# Fitting a helical minibinder to a PorV/PorQ family protein

An isoleucine in one of the target's loops offers both a greasy side chain and a backbone open to hydrogen bonding. Around it, on this PorV/PorQ family protein from Bacteroidota, lies a broad, mostly hydrophobic surface of strands and loops, which a 76-residue minibinder covers with two helices. All structures and binding changes here are computed predictions, and none has been checked by measurement.

Target sequence: MKKTFLILSVLASQVAFSQTARKYSNEFLNIGADARSFAMGNAVVANIGNANAAYWNPAGLTEITYDWEASAMHAEYFQSIAKFDYAAVAIPLRESNSTIAFSLMRFGVDDILNTTELIDNQGNINYDKISKFSTADYALTMSYAGNVFNNKNIQFGANAKLVYRHIGKFAQGFGFGIDLGLQYRTDNKMYFGLMARDITTTFNAWSINKEKVKEISVDEPSNEGGPTILNDLPGENIELTMPKLQFGIGKRFDFNDRWSLLGEVDMNIEFQQTNAAISGKGFSISPQVGMELGYEDMVFVRGGLNNLQKIEQFDGKQKTQIQPNVGVGFKYKGISIDYALTNFGDSGLGLYSNIFSVRFEMDKWR

Starting binder: EEEDDDDEEDLEFALLLAIIYFIIEYVIYTYFAYRKNGKDGNSAEVIIEVFKNFLKQLKKFSKVVKVYKKLQKKKE

Predicted structure:
Amino acid sequence: MKKTFLILSVLASQVAFSQTARKYSNEFLNIGADARSFAMGNAVVANIGNANAAYWNPAGLTEITYDWEASAMHAEYFQSIAKFDYAAVAIPLRESNSTIAFSLMRFGVDDILNTTELIDNQGNINYDKISKFSTADYALTMSYAGNVFNNKNIQFGANAKLVYRHIGKFAQGFGFGIDLGLQYRTDNKMYFGLMARDITTTFNAWSINKEKVKEISVDEPSNEGGPTILNDLPGENIELTMPKLQFGIGKRFDFNDRWSLLGEVDMNIEFQQTNAAISGKGFSISPQVGMELGYEDMVFVRGGLNNLQKIEQFDGKQKTQIQPNVGVGFKYKGISIDYALTNFGDSGLGLYSNIFSVRFEMDKWR
Amino acid sequence: EEEDDDDEEDLEFALLLAIIYFIIEYVIYTYFAYRKNGKDGNSAEVIIEVFKNFLKQLKKFSKVVKVYKKLQKKKE
């Protein structure tokens, strides 16, 4: 009993001093984008060829043949506690055989109770000091893509990402990062993709409002109803994000003149220990697979498997899990509506959400 | 005519492998820069080192692109 209490106290102090940097390492950038991709278990690095390629692999932006394409998605996670928004626009520059894109990603939590002033320095409770605040993470991405050396089969893409994050009025962070992507498409519809995320790291430089933080009482308020925001605040420092490699191989089959089948297998390589089933001290490998069955390129049924990971159970044993995903899609006259039943990022919580996304493929109209 | 096509495909494949090698090598470089300085909390030094090296590698790669373009023009 006393040894267990001492161990928990040491672990709690370690969280208070160091773990905030890990919690704020730009993990919102890893959530993903669009319902089609979620339904396919995120196995799209090789086959993606619409405006959402700005997220998955910017090399895929070269496959857009319309004058412009726009995409949008809104998702709510954890019973609407967390909200995720993604929007992209892609514009082919036909004179240079290139494509540019702009995309915005937002992840946020609203209406968090601020109880930092609930108990004054003398231990009196002052209920008039309860207030509300919000957190939000933003990423603005500028994307460029083109054919490598005017070769129609080899595409290159790059992202420049600006990151802004805030935790109420207590903290904010600014960051920048670069991604590089490649796609290779053969004439027989084999697809190859390589995506290097955060190749220069995506840093985040935090600034803390020390006056707001200093108002914490000497005795911390009770947090039995949930963690306080002050235990999750970053230190004033520059956080770094480890680069990530994603490799994919896909194949499209057309049969019966009306049906198509697309399959892809991806490997995600991280250079850190994670809860992935294949993980060591300096690396993790996460396979994922997706399939899409299409009818006349108008109706789609999708499925995928990802998040092959080990979950520690209450008895200390580890159980290997994999996440199934499913979805459907409809495309008519340049408007696509996609649906997915999927999980929030790589959290391992097993909580599923209904995700809808829309895309518009537009020529210049009169 | 078919030999010209085979030579062009070999050049394209070699350049694709060079791009992949550059990307993977740079990812590994960034990992070791992070590991080297992350223990000491020197994140600003990691950022400066990584971006300086990125610019140097882009300059090296631009020379490879120039060589490729010259070789492609000679086949025309």

Residues named below with numbers up to 76 are the binder's, and higher numbers are the target's. Each mutant is built on the best design so far and compared with it.

## 1. Y26F/Y68W

Q: Y26, in helix 1, rests on target I199 and T200, and Y68, in helix 2, on F149. Would Y26F/Y68W hurt binding?

A: Yes, it is predicted to hurt, and the edits are dropped. W68 still meets F149, but F26 keeps only I199, while V27 loses I199 and F51 loses F203. Looser packing may be responsible, though neither edit can be singled out.

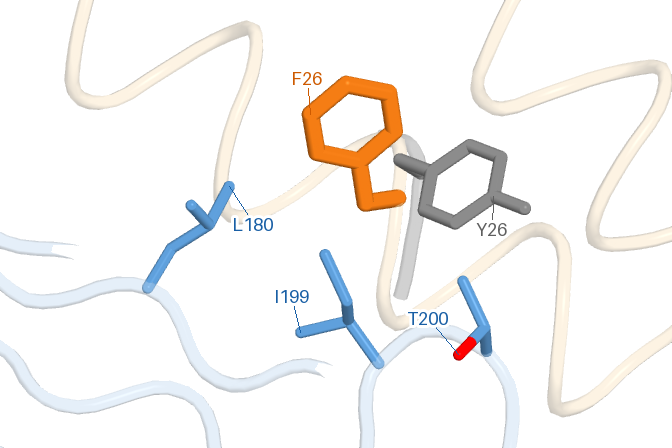
Y26F near target L180, I199 and T200, with the old side chain gray, the new one orange and target residues blue. Here and below, any dashes link polar atoms that lie close in one sampled model; a bond that most other predictions lack is treated as absent in the text.

## 2. T30F

Q: T30, in helix 1, hydrogen-bonds to the target's I199 backbone and touches P243. Does T30F weaken or strengthen the grip?

A: It weakens the predicted grip greatly and is discarded. No reliable pose emerges. Phenylalanine cannot make threonine's hydrogen bond, and its ring probably crowds the loop.

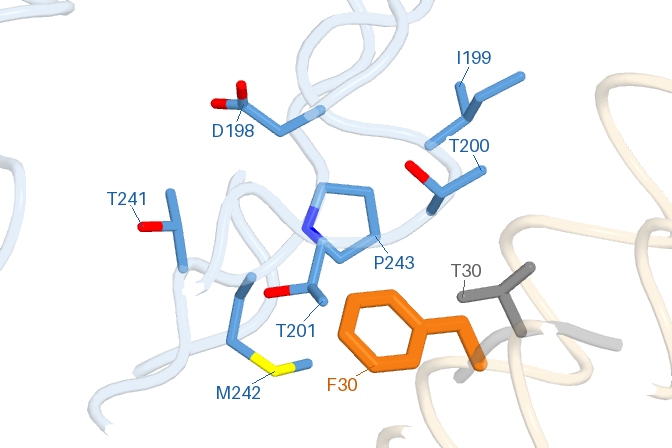
T30F beside target I199, T200 and P243.

## 3. I20V/Y26N/S43D/F54Y

Q: I20 touches target L182 and L194, Y26 touches I199 and T200, S43 bonds to the I238 backbone, and F54 lies on I178 and T200. After I20V/Y26N/S43D/F54Y, how does binding compare?

A: It is computed to be comparable, so the starting design stays. V20 loses L182, N26 only grazes I199, D43 loses the hydrogen bond and Y54 loses I178. New contacts from E12 to N151 and L15 to V148 may compensate.

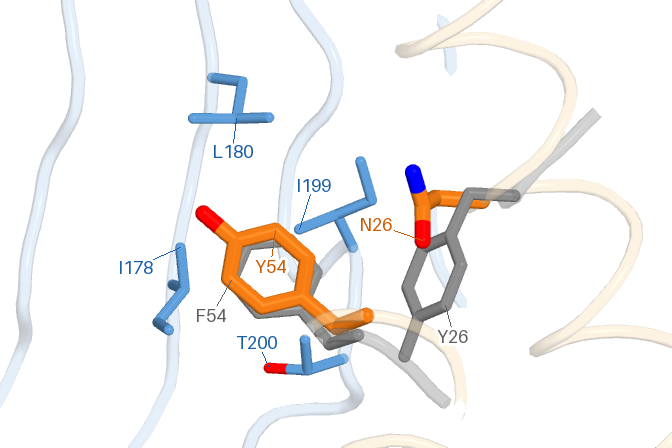
F54Y and Y26N near target I178, I199 and T200.

## 4. Y34K/F51M/V65A/Y68D

Q: Y34 covers target L240 and M242, F51 meets F176, T200 and F203, V65 has no steady partner, and Y68 meets F149. Does Y34K/F51M/V65A/Y68D make a weaker binder?

A: Yes, a far weaker one by prediction, and it is set aside. Its placement is uncertain. Three aromatic rings go at once, two replaced by charges that probably suit their greasy partners poorly.

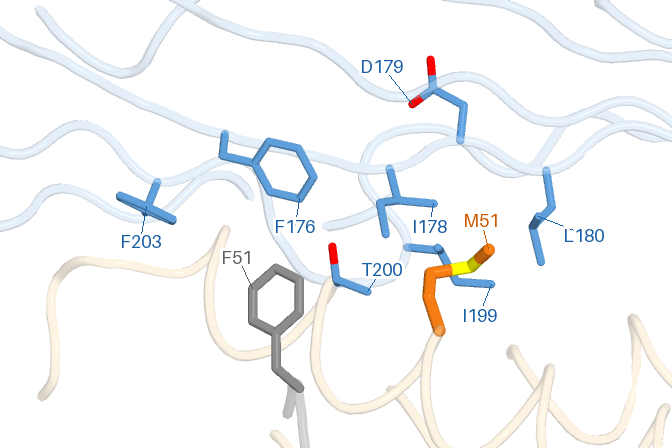
F51M, laid onto the earlier pose, near target F176, T200 and F203.

## 5. L15F/S43G/F51L/F54L

Q: L15 touches target F149, S43 bonds to the I238 backbone, and F51 and F54 cover the patch around F176, I178 and T200. Would L15F/S43G/F51L/F54L hurt?

A: Yes, it is expected to hurt badly and is not kept. No dependable pose is found. Two leucines may underfill the patch, and glycine may loosen helix 2, but the causes cannot be separated.

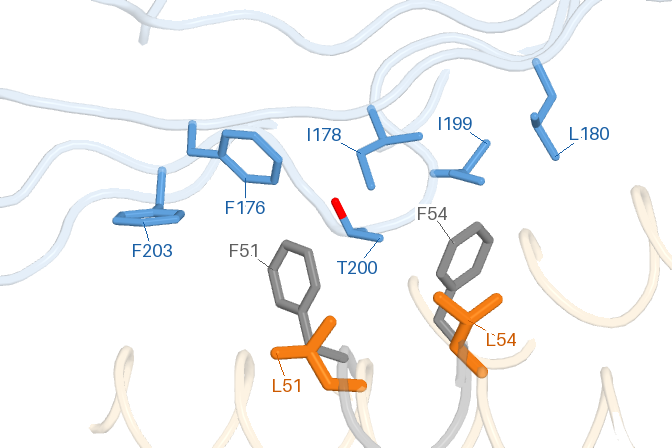
F51L and F54L near target F176, I178 and T200.

## 6. E12D/I23K/Y31L/F54E

Q: E12 bonds to target N151, I23 touches L194, Y31 meets M242 and F271, and F54 meets I178 and T200. Does E12D/I23K/Y31L/F54E loosen or tighten the hold?

A: It loosens the modelled hold sharply, and the edits are dropped. The binder has no trustworthy placement. Charges at 23 and 54, both facing hydrophobic strand residues, are plausible causes.

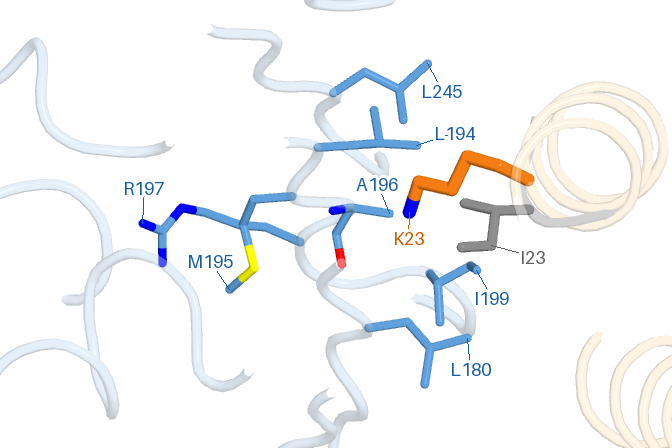
I23K, laid onto the earlier pose, near target L180, L194 and A196.

## 7. V27I/F54E

Q: V27 nestles among target I199, P243, L245 and F271, while F54 covers I178 and T200. How does V27I/F54E compare?

A: Predicted binding is far worse, so the starting design stays. Again no clear pose forms. F54E has now appeared in two such mutants, suggesting that a charge is unwelcome there, although isoleucine could also overfill the space at 27.

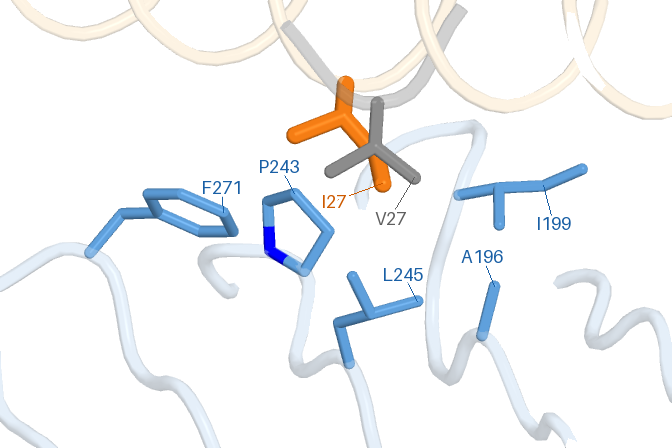
V27I among target I199, P243, L245 and F271.

## 8. L11V/Y31I

Q: L11 has no steady target contact, and Y31 lies against M242 and F271. Does L11V/Y31I make a weaker binder?

A: No, a stronger one in the prediction, and both edits carry forward. V11 stays off the target. I31 adds P243, and R35 gains hydrogen bonds to the backbones of F271 and G282. The smaller side chain may let this end of helix 1 settle closer, but the edits are not tested apart here.

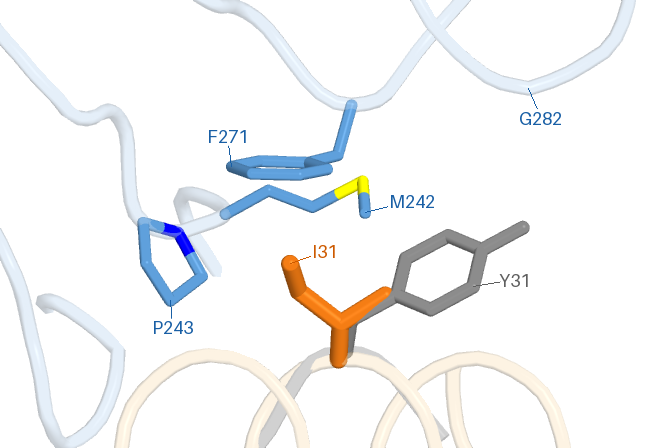
Y31I near target M242, P243 and F271.

## 9. F13L/Y26Q

Q: F13 makes no lasting target contact, and Y26 rests on I199 and T200. Would F13L/Y26Q hurt?

A: No, it should help according to the prediction, and both edits are kept. L13 has no steady partner, but Q26 hydrogen-bonds to the I199 backbone, which its long, flexible amide may be well suited to reach. Elsewhere I24 gains L245, T30 gains T201 and F61 gains F149, so the benefit may be spread out.

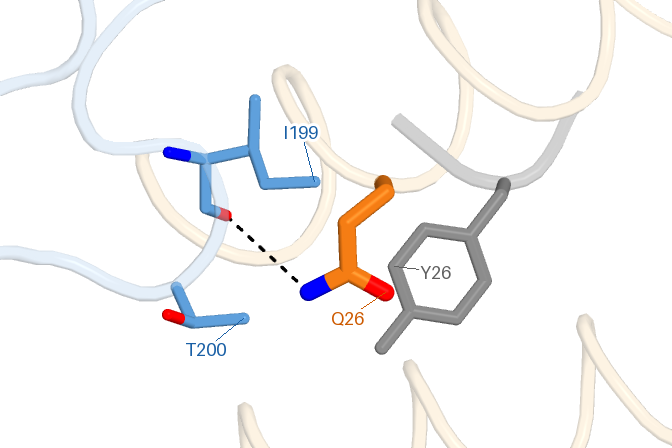
Y26Q beside target I199 and T200.

## 10. S43Q/F51W/Y68F/Q72R

Q: S43 now just leans on target I238 and L240, F51 covers F176, I178 and T200, Y68 meets F149, and Q72 has no steady partner. Does S43Q/F51W/Y68F/Q72R weaken or strengthen the grip?

A: It strengthens the computed grip, and all four edits carry forward. W51 and F68 keep the same partners, while Q43 bonds to the I238 backbone and R72 to that of F149. Longer polar side chains may anchor both ends of helix 2, offsetting the loss of Q26's hydrogen bond.

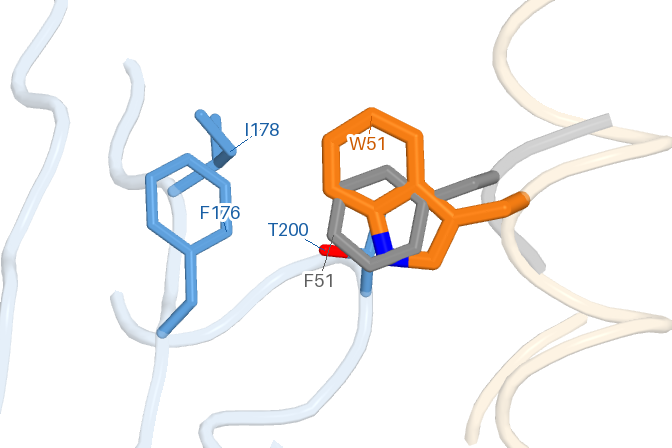
F51W against target F176, I178 and T200.

## 11. I19F/W51S

Q: I19 touches target V148 and L182, and W51 covers F176, I178 and T200. Where does I19F/W51S leave binding?

A: About level in the prediction, so it is not adopted. S51 loses steady contact, while F19 spreads over F156, L180 and L182. One ring's gain may balance the other's loss.

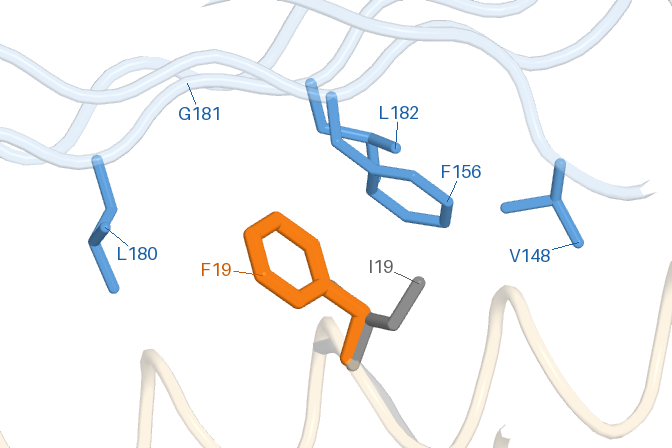
I19F near target F156, L180 and L182.

## 12. E12F/T30L/I31Y/Q43M

Q: E12, T30 and Q43 hydrogen-bond to target N151, I199 and I238 respectively, and I31 meets M242, P243 and F271. Does E12F/T30L/I31Y/Q43M make a weaker binder?

A: Yes, it is modelled as weaker and is discarded. All three bonds vanish and the binder shifts: F12 moves onto L182, Y184 and F192, L30 onto L240 and M242, and Y31 off the target. D5 also nears the like-charged D187. The polar contacts probably help hold the helices in register.

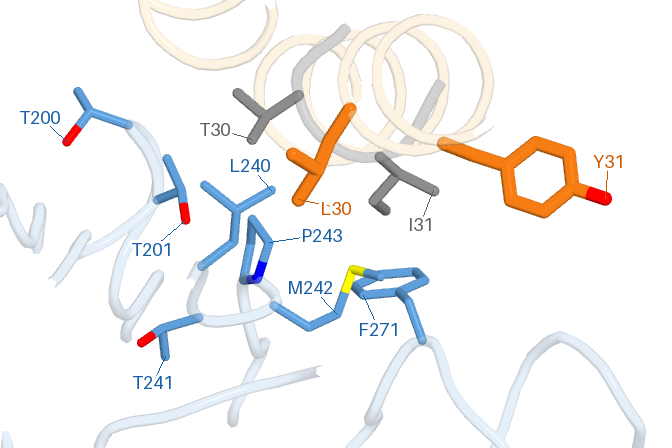
T30L and I31Y near target L240, M242 and F271.

## 13. L16Y/R35K

Q: L16 brushes target I154 and L182, and R35 bonds to the F271 and G282 backbones. Would L16Y/R35K hurt?

A: Yes, it is predicted to hurt a great deal and is dropped. No convincing pose remains. Tyrosine may be too bulky against the strands, and lysine may bridge two backbone sites less well than arginine.

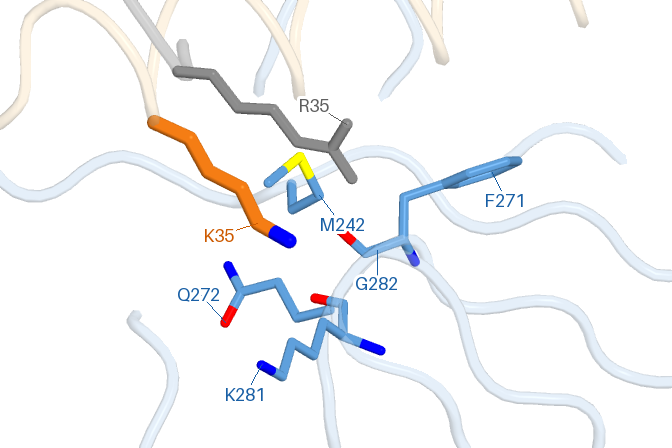
R35K, laid onto the earlier pose, near target F271 and G282.

## 14. T30Q

Q: T30 bonds to the target's I199 backbone and fits against T200, T201 and P243. Does T30Q loosen or tighten the hold?

A: It loosens the predicted hold, so threonine stays. Q30 bonds to the D198 and T201 backbones instead, while V27 loses I199 and R35 loses its bond to F271. As with phenylalanine, the larger side chain probably fits poorly, even though this one can hydrogen-bond.

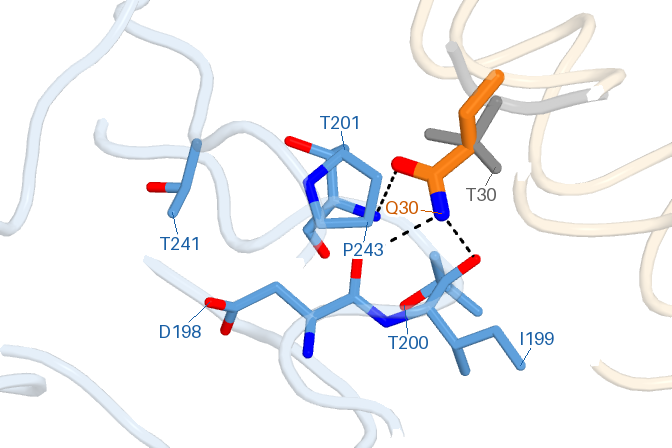
T30Q near target D198, I199 and T201.

## 15. L15Q

Q: L15, early in helix 1, lies on target V148 and F149. Following L15Q, how does the binder compare?

A: It is computed to bind better, and the edit is kept. Q15 retains F149, adds I154 and hydrogen-bonds to N151, while E12 gains bonds to N153 and Y184. Glutamine seems to suit this border, where greasy residues meet asparagines.

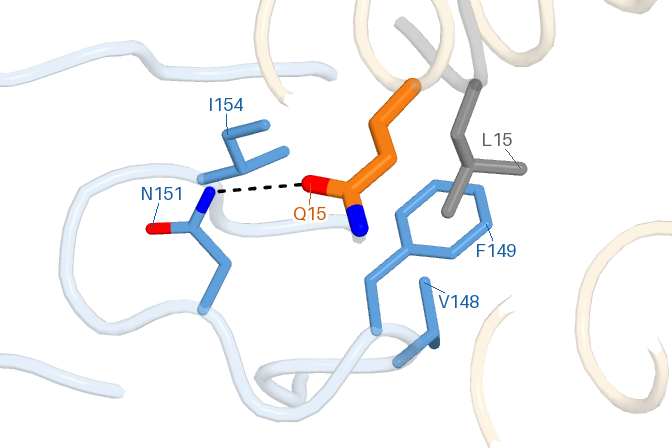
L15Q near target F149, N151 and I154.

## 16. I31Y

Q: I31 sits against target M242, P243 and F271. Does I31Y make a weaker binder?

A: No, predicted binding is essentially unchanged, and isoleucine stays. Y31 loses P243, and R35 loses both backbone bonds. Those contacts appear dispensable here, which cautions against crediting Y31I alone for the gain in mutant 8.

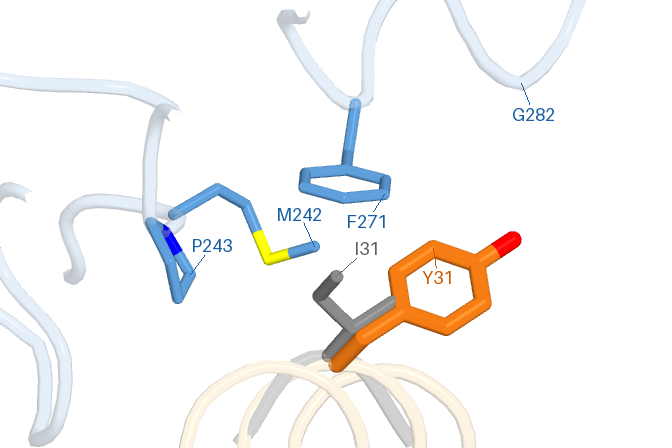
I31Y near target M242, P243 and F271.

## What the target wants

The best design overall is mutant 15, carrying L11V/F13L/L15Q/Y26Q/Y31I/S43Q/F51W/Y68F/Q72R. It is predicted to bind far better than the start, with a confidently modelled interface.

Final binder: EEEDDDDEEDVELAQLLAIIYFIIEQVIYTIFAYRKNGKDGNQAEVIIEVWKNFLKQLKKFSKVVKVFKKLRKKKE

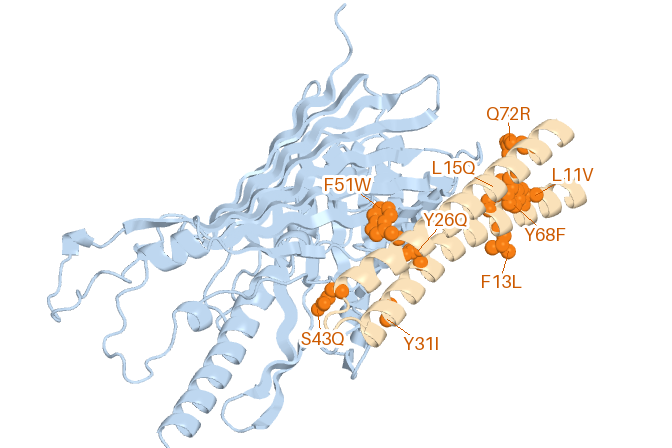
The whole final complex, with the target pale blue, the binder pale orange and side chains that differ from the start as orange spheres.

The predictions favor a broad hydrophobic face. On helix 1, L16, I19, I20 and I23 cover the strands around target L182, and V27 fits between I199 and F271. Y34, V46 and I47 surround L240, aromatic rings at 51 and 54 cover I178 and T200, and F61 and F68 meet F149. Position 31 accepts isoleucine or tyrosine, and the ring at 51 can go when 19 gains one.

They also favor polar side chains where the target offers hydrogen bonds: a small threonine at 30 and glutamine at 26 for the I199 backbone, and E12 and Q15 for the asparagine-bearing loop. The clearest thing to avoid is a larger residue at 30. Charges on the hydrophobic face, especially at 54, and the removal of several rings or polar anchors at once also look unfavorable, though that evidence comes from combined edits.